# Shaping a nanobody against a bacterial four-helix bundle

The target, a bacterial four-helix bundle protein: MDFTKTKGFKDLIVWQKGYQLVLEIYKVTKSFPQEESYGLSQQMRRSAVSIPSNIAEGYGRRGNKEYRQFLSIAYGPRCELETQYYLSIDLGFSKSNEVLRSLMREVRAMLYRLINPTNS

The starting nanobody: QVQLVESGGGLVQAGGSLRLSCAASGRTSSIAAMGWFRQAPGKEREFVAVVFSIGGNTDYAHSVKGRFTISRDNAKNTVYLQMNSLKPEDTAVYYCAVNLGGGRISDPDYWGQGTQVTVSS

This is the structural model for those sequences.
């Protein structure tokens, strides 16, 4: 991915981490049982894609308030995805994956910080 | 809160190689990305390469792709830039840079003091 050709949302670290998270979710869900193609596999992919999509949408807004609103909208799917991932492990569809867990933690921390800037 | 120390710069003939190192110290636990920028005389500072803390993803400026390789030693909080097939237009001060998180790749949070790379023809 070429970060230097545009100063758009691809320059945002949280977007890059969200994008990588999507790629990891597609890898993980590729090995799910075929009967989950329209079940948990589809749900997890939808939740994952919503994260960088909402970050990019917020970047296109003019105000900091609107930007934070879309970051908040991205936070929901991030939490939803985490729940779905735990389910996939407990149902035996996947195993714990530290890269994926770390990406989810990073995205959560970055979104939280951007939504809730320090006011002292 | 993060100090960056570059090393490995110098004078090299065109076609040659150099390896730059940058060691990070201080509050390094929240580093999300480490990278290199460069500034030639009379020009704006430009992005060269970046490596992310998770997954080891990398990216490069178009002008150096295929010739430069960025890598990171997480245990040492050190980033390296292997520069091969150097050209006179690679002559610049090279700056190590760090992003803590939530920001932009193009606007790092911390900068090193820079190391000079001079490529003679």
């Amino acid at each position: 991915m070429d970060f230097t050709k545009t100063k758009g949302f691809k320059d945002l670290i949280v977007w890059q981490k969200g994008y990588q998270l999507v790629l990891e979710i597609y890898k993980v869900t590729k090995s799910f049982p075929q009967e989950e193609s329209y079940g948990l596999s589809q749900q997890m992919r939808r939740s994952a894609v919503s994260i960088p999509s909402n970050i990019a949408e917020g970047y296109g807004r003019r105000g900091n308030k609107e930007y934070r609103q879309f970051l908040s909208i991205a936070y929901g799917p991030r939490c939803e995805l985490e729940t779905q991932y735990y389910l996939s492990i407990d149902l035996g569809f996947s195993k714990s994956n530290e890269v994926l867990r770390s990406l989810m933690r990073e995205v959560r921390a970055m979104l939280y910080r951007l939504i809730n800037p320090t006011n002292s | 809160q993060v100090q960056l120390v570059e090393s490995g710069g110098g004078l090299v003939q065109a076609g040659g190689s150099l390896r730059l190192s940058c060691a990070a110290s201080g509050r390094t636990s929240s580093i999300a990305a480490m990278g290199w920028f460069r500034q030639a005389p009379g020009k704006e500072r430009e992005f060269v390469a970046v490596v992310f803390s998770i997954g080891g993803n990398t990216d490069y400026a178009h002008s150096v792709k295929g010739r430069f390789t960025i890598s990171r030693d997480n245990a040492k909080n050190t980033v390296y830039l292997q520069m091969n097939s150097l050209k006179p237009e690679d002559t610049a001060v090279y700056y190590c840079a760090v992003n803590l998180g939530g920001g932009r790749i193009s606007d790092p949070d911390y900068w090193g003091q820079g190391t000079q790379v001079t490529v003679s023809s």

We number each chain sequentially, without an antibody numbering scheme. Nobody has measured binding here, so every structure and outcome we discuss is a model's prediction.

The site has two neighboring parts. Near the target's N-terminus, the nanobody's CDR3 loop lies along D11, L12 and I13 and reaches Y59, while framework residue F47 rests on the target's T4. Next door, CDR2 meets a helical surface formed by the target's Q16, Q20, S102, L103 and E106.

Each variant is built on the best design so far, which we call the reference, and is compared with it. Replacements are always in the nanobody.

## The contacts around Q16

We begin with F to M at position 52, in CDR2, where the phenylalanine packs against the target's Q16. The variant ranks higher and becomes the reference. Methionine keeps that contact and adds the target's K17. Elsewhere in the nanobody, the A32 backbone gains a hydrogen bond to K17, and I105 reaches Q16. A flexible side chain may let the loops settle more closely than a rigid ring does.

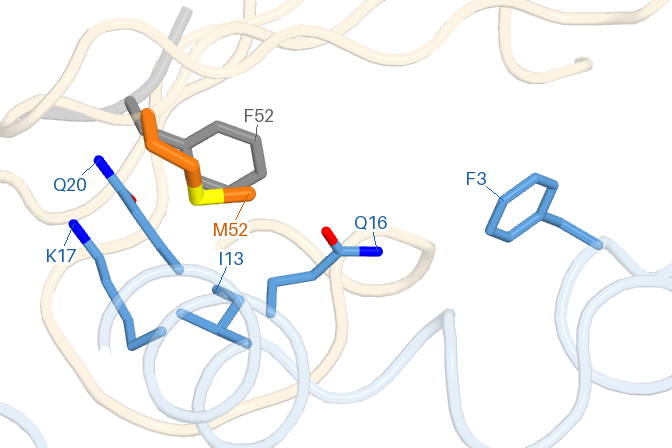
F to M at position 52 beside target residues I13, Q16 and K17, with the old side chain gray, the new one orange and the target blue. Only one of the repeated predictions is pictured each time, with dashes for its possible hydrogen bonds; the discussion ignores those that don't recur across predictions.

Now take I to T at position 105, in CDR3. This isoleucine packs on the target's D11 and Q16, and its backbone hydrogen-bonds to D11. Predicted affinity falls sharply, and the model finds no convincing way to dock the nanobody. Threonine has the same backbone groups to offer, so the likely loss is the nonpolar bulk and shape that help seat them.

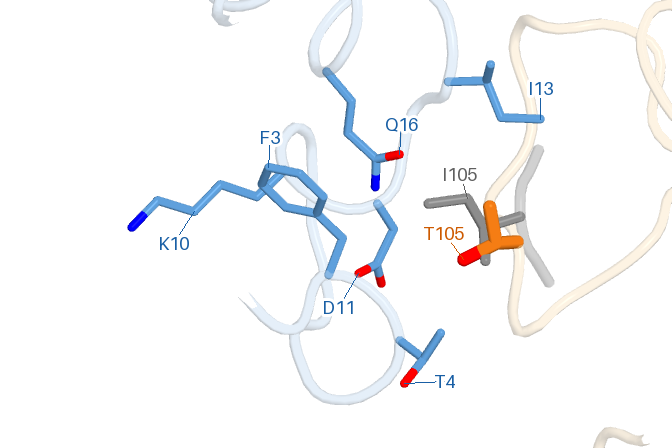
I to T at position 105, with target residues F3, D11, I13 and Q16.

Back in CDR2, we try N to Y at position 57, whose asparagine lies against the target's Q20. The ranking is essentially unchanged, so we keep asparagine. Tyrosine touches Q16 as well as Q20, which shows that an added contact need not bring an advantage.

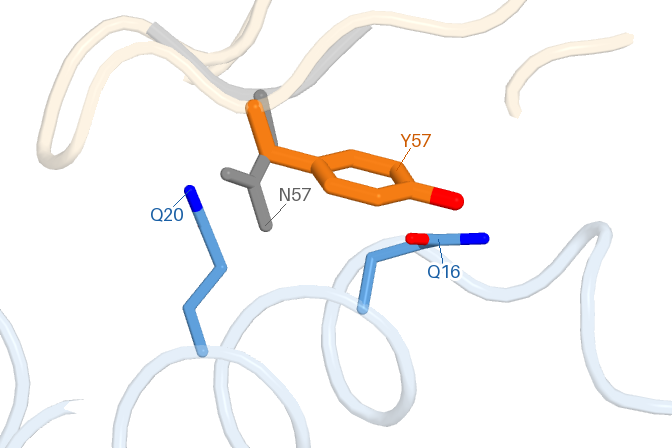
N to Y at position 57, with target residues Q16 and Q20.

## The helical face near Q20 and L103

The next variant pairs G to V at position 55 with L to R at position 100. The CDR2 glycine only grazes the target's Q20, and the CDR3 leucine has no lasting contact with the target. The calculation favors this pair, and both replacements enter the reference.

V55 now packs on the target's Q20 and L103, while R100 still finds no stable partner. The nanobody's S53 gains hydrogen bonds to K17 and E106, although its I54 loses contact with E106. Valine covering a nonpolar patch is a plausible explanation, but we cannot separate its effect from the arginine's.

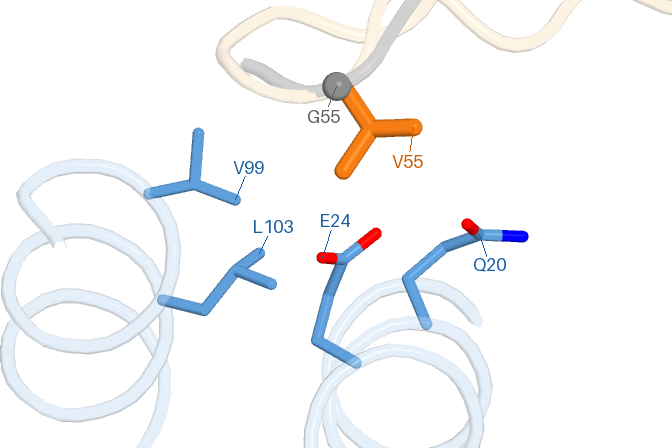
G to V at position 55, with target residues Q20, E24, V99 and L103.

## CDR3 along D11 and I13

Consider S to G at position 106, where serine hydrogen-bonds to the target's D11 through both backbone and side chain. This variant ranks lower. Glycine loses both interactions and merely brushes the target's F3, and the nanobody's R104 stops packing on D11. The serine hydroxyl probably helps organize the loop around that carboxylate.

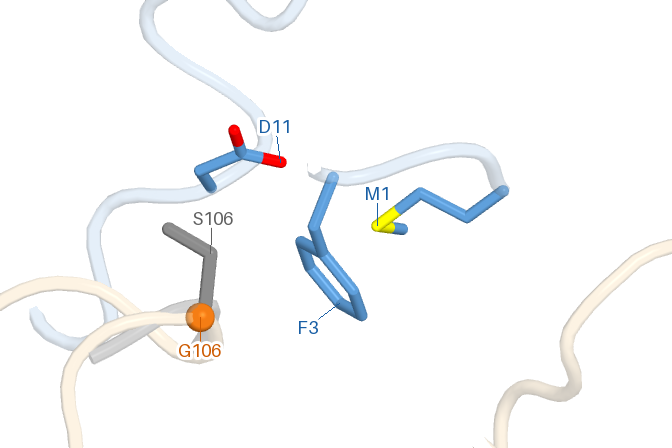
S to G at position 106, with target residues M1, F3 and D11.

What about G to W at position 103? The glycine makes a backbone-to-backbone hydrogen bond with the target's I13. The calculation strongly disfavors tryptophan and yields no reliable complex. Where two backbones come this close, there may be no room for a large ring, or the loop may need a conformation that comes easily only to glycine.

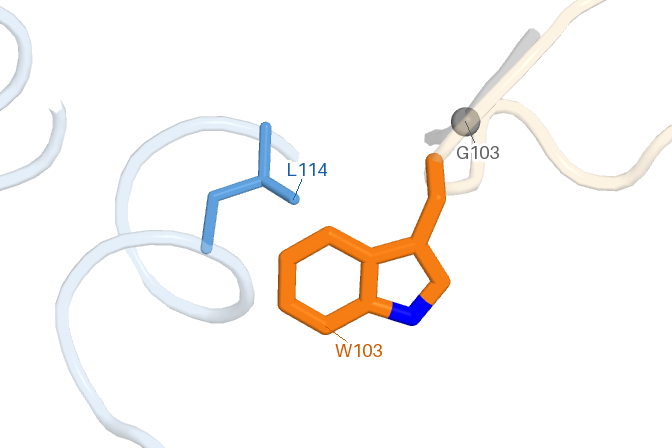
G to W at position 103, overlaid on the reference pose, with target residue L114.

We then combine G to W at position 102 with I to W at position 105. G102 lightly touches the target's M110 and R113, while I105 now packs on F3 and retains its backbone bonds to D11. Predicted affinity drops steeply, with no well-defined binding mode. Crowding is a reasonable guess, though either tryptophan could be responsible.

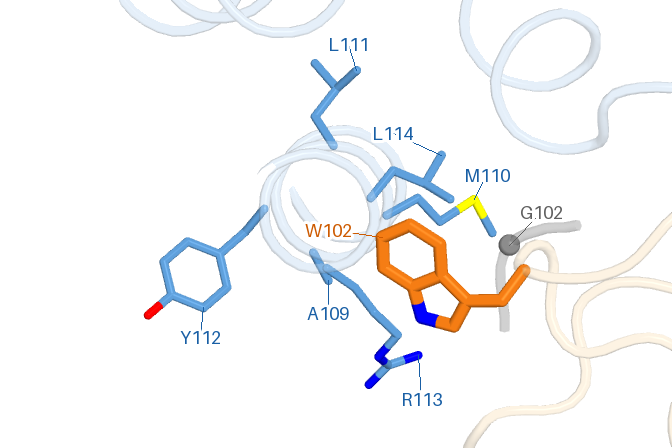
G to W at position 102, overlaid on the reference pose, with target residues M110, R113 and L114.

## Where CDR2 and CDR3 meet the helices and the N-terminal region

Here we make I to N at position 54, R to Y at position 104 and S to V at position 106. I54 packs on the target's V99, S102 and L103. R104 forms a salt bridge with D11, hydrogen-bonds to Y59 and packs on L12, and S106 also bonds to D11.

The variant ranks far lower, and its placement is uncertain. It gives up a hydrophobic side chain, a positive charge and a hydroxyl at once. Each loss could matter, and we cannot apportion the effect.

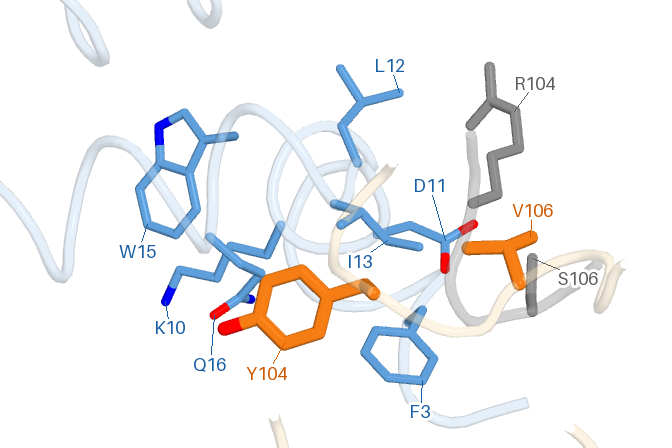
R to Y at position 104 and S to V at position 106, overlaid on the reference pose, with target residues D11, L12 and I13.

Another variant brings together A to G at position 32, V to I at position 55 and N to G at position 99. A32, in CDR1, bonds to the target's K17 through its backbone. V55 sits on Q20 and L103, and N99, in CDR3, packs on I13.

Predicted affinity falls a long way. G32 keeps the backbone bond and I55 extends its packing to the target's E24 and V99, but G99 hardly reaches I13. Lost packing there, or looser loops from the new glycines, may outweigh anything the isoleucine adds.

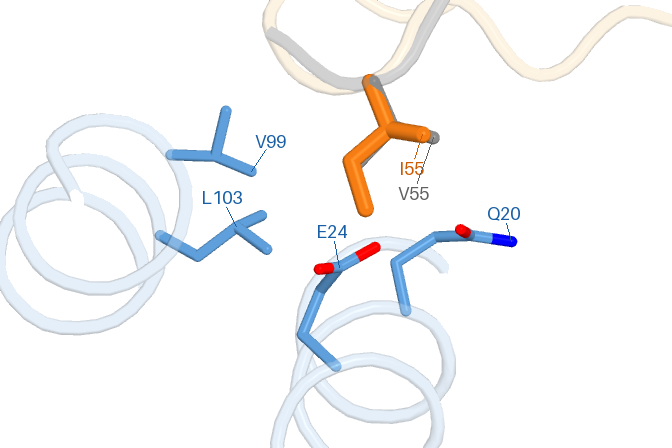
V to I at position 55, with target residues Q20, E24, V99 and L103.

Next come G to D at position 102, on the fringe of the target's M110 and R113, and I to V at position 105, against its F3 and D11. The pair is strongly disfavored by the calculation.

Yet D102 forms a salt bridge with the target's R113 and packs on L114, V105 keeps isoleucine's contacts, and I54 regains E106. One possible cost is that the nanobody's D59 now lies against the target's D2, bringing like charges together. Beyond that, the contacts do not explain the drop.

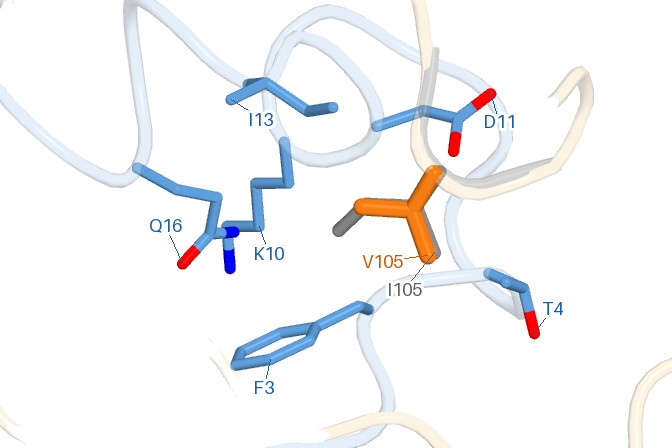
I to V at position 105, with target residues F3, D11, I13 and Q16.

Now we try S to D at position 53, I to F at position 105 and S to D at position 106. S53 hydrogen-bonds to the target's K17 and E106, I105 contacts F3 and D11, and S106 bonds to D11. This design ranks much lower, and the model cannot place it with confidence. Each aspartate replaces a hydrogen-bond donor facing a target carboxylate, so repulsion seems likely, and the phenylalanine may also fit poorly.

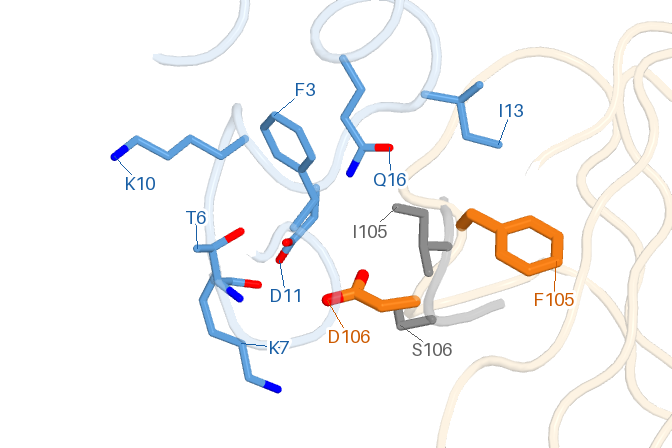
I to F at position 105 and S to D at position 106, with target residues F3, K10, D11 and I13.

We follow with I to D at position 54, which sits on the target's V99, S102 and L103, and G to N at position 102, which skims M110 and R113. Again predicted affinity falls sharply.

D54 forms a salt bridge with the target's K17 and a hydrogen bond to S102, but it leaves the hydrophobic patch and approaches the negative E106. The nanobody's S53 loses its bond to E106, and N102 packs on R113. The new polar contacts may be poor compensation for the lost packing, though removing glycine 102 could contribute too.

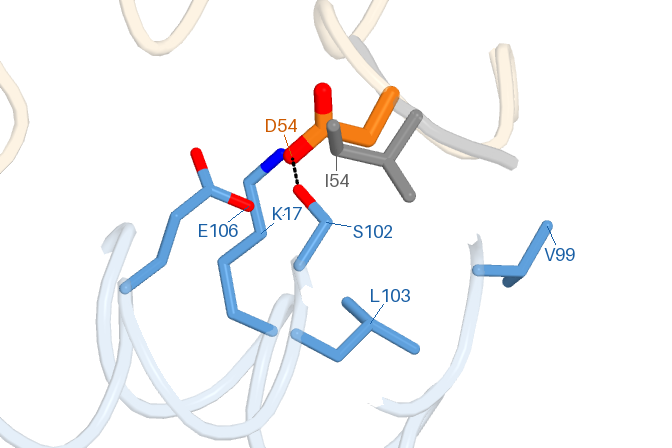
I to D at position 54, with target residues K17, V99, S102, L103 and E106.

## Around I13 and R113

On its own, we test N to D at position 99, where asparagine packs against the target's I13. The calculation heavily disfavors it, and no dependable pose emerges. The side chains are nearly the same shape, so the likely problem is a charge beside a hydrophobic residue, or the loss of the amide's hydrogen-bond donor.

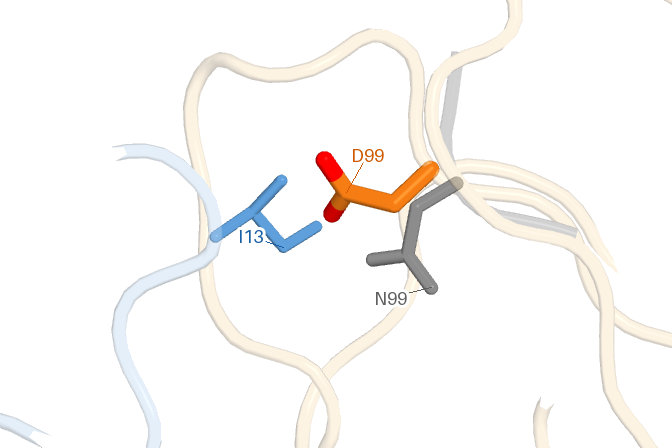
N to D at position 99, with target residue I13.

The following variant spans the CDRs, with A to N at position 32, D to M at position 59 and G to D at position 101. The A32 backbone bonds to the target's K17, D59 just brushes F3, and G101 makes only glancing contact with I13, M110 and R113.

Predicted affinity rises, and we carry all three replacements forward. N32 trades the K17 bond for packing on the target's I13 and a hydrogen bond to E106. M59 packs on F3 and Q16, and D101 forms a salt bridge with R113. Each seems to suit its surroundings, including a nonpolar chain in place of an acid beside an aromatic ring, but the gain belongs to the set.

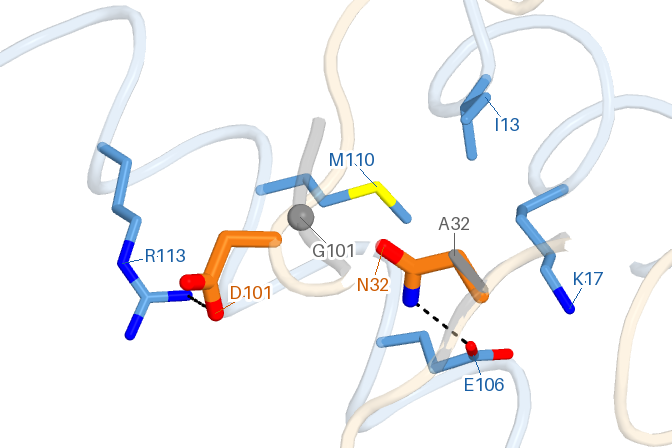
A to N at position 32 and G to D at position 101, with target residues I13, K17, E106 and R113.

Within CDR3, we also make G to S at position 103, R to G at position 104 and I to L at position 105. G103 and I105 pair with the target's backbone at I13 and D11, and I105 packs on F3. R104 engages the target's D11, L12 and Y59, along with the backbone of K7.

The variant ranks far below the reference and has no trustworthy docked structure. Removing arginine's network is an obvious suspect, although both flanking replacements could distort the loop.

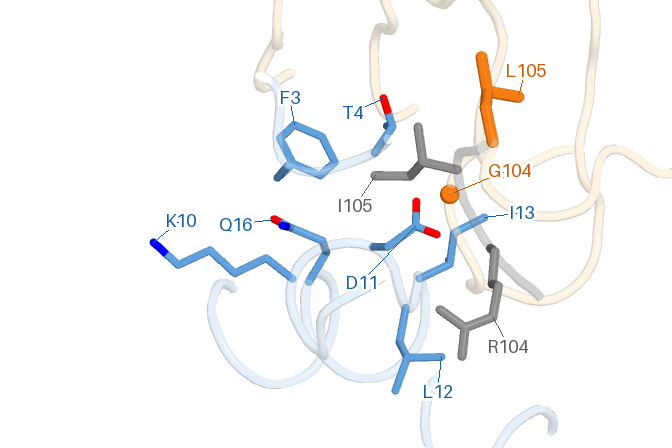
R to G at position 104 and I to L at position 105, overlaid on the reference pose, with target residues F3, D11, L12 and I13.

## The whole interface

The best design carries N32, M52, V55, M59, R100 and D101. It ranks far higher than the starting nanobody, and its interface is predicted with confidence.

Its sequence: QVQLVESGGGLVQAGGSLRLSCAASGRTSSINAMGWFRQAPGKEREFVAVVMSIVGNTMYAHSVKGRFTISRDNAKNTVYLQMNSLKPEDTAVYYCAVNRDGGRISDPDYWGQGTQVTVSS

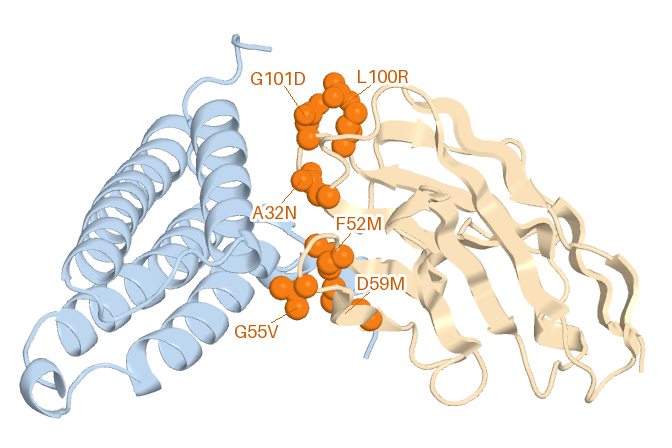
The final complex, with the target pale blue, the nanobody pale orange and the side chains that differ from the start as orange spheres.

So what does this target want? The predictions favor a CDR3 that pairs with its backbone at D11 and I13. That means glycine at nanobody position 103, arginine at 104 for D11 and Y59, isoleucine at 105 against F3, and a serine hydroxyl at 106. Position 99 does best with neutral asparagine against I13.

In CDR2, they favor flexible methionine at 52, a hydrogen-bonding serine at 53, and branched hydrophobic residues at 54 and 55 over the target's V99 and L103. Position 57 accepts asparagine or tyrosine. Asparagine at 32 for E106, methionine at 59 for F3 and aspartate at 101 for R113 are supported as a group.

The calculations argue against bulky rings in the CDR3 contact segment, acids facing the target's D11, E106 or I13, and trading hydrophobic packing for polar contacts. Every variant that replaces G102 or I105 ranks far lower, even when it gains a salt bridge, so the predictions favor preserving this loop's shape and adding contacts around it.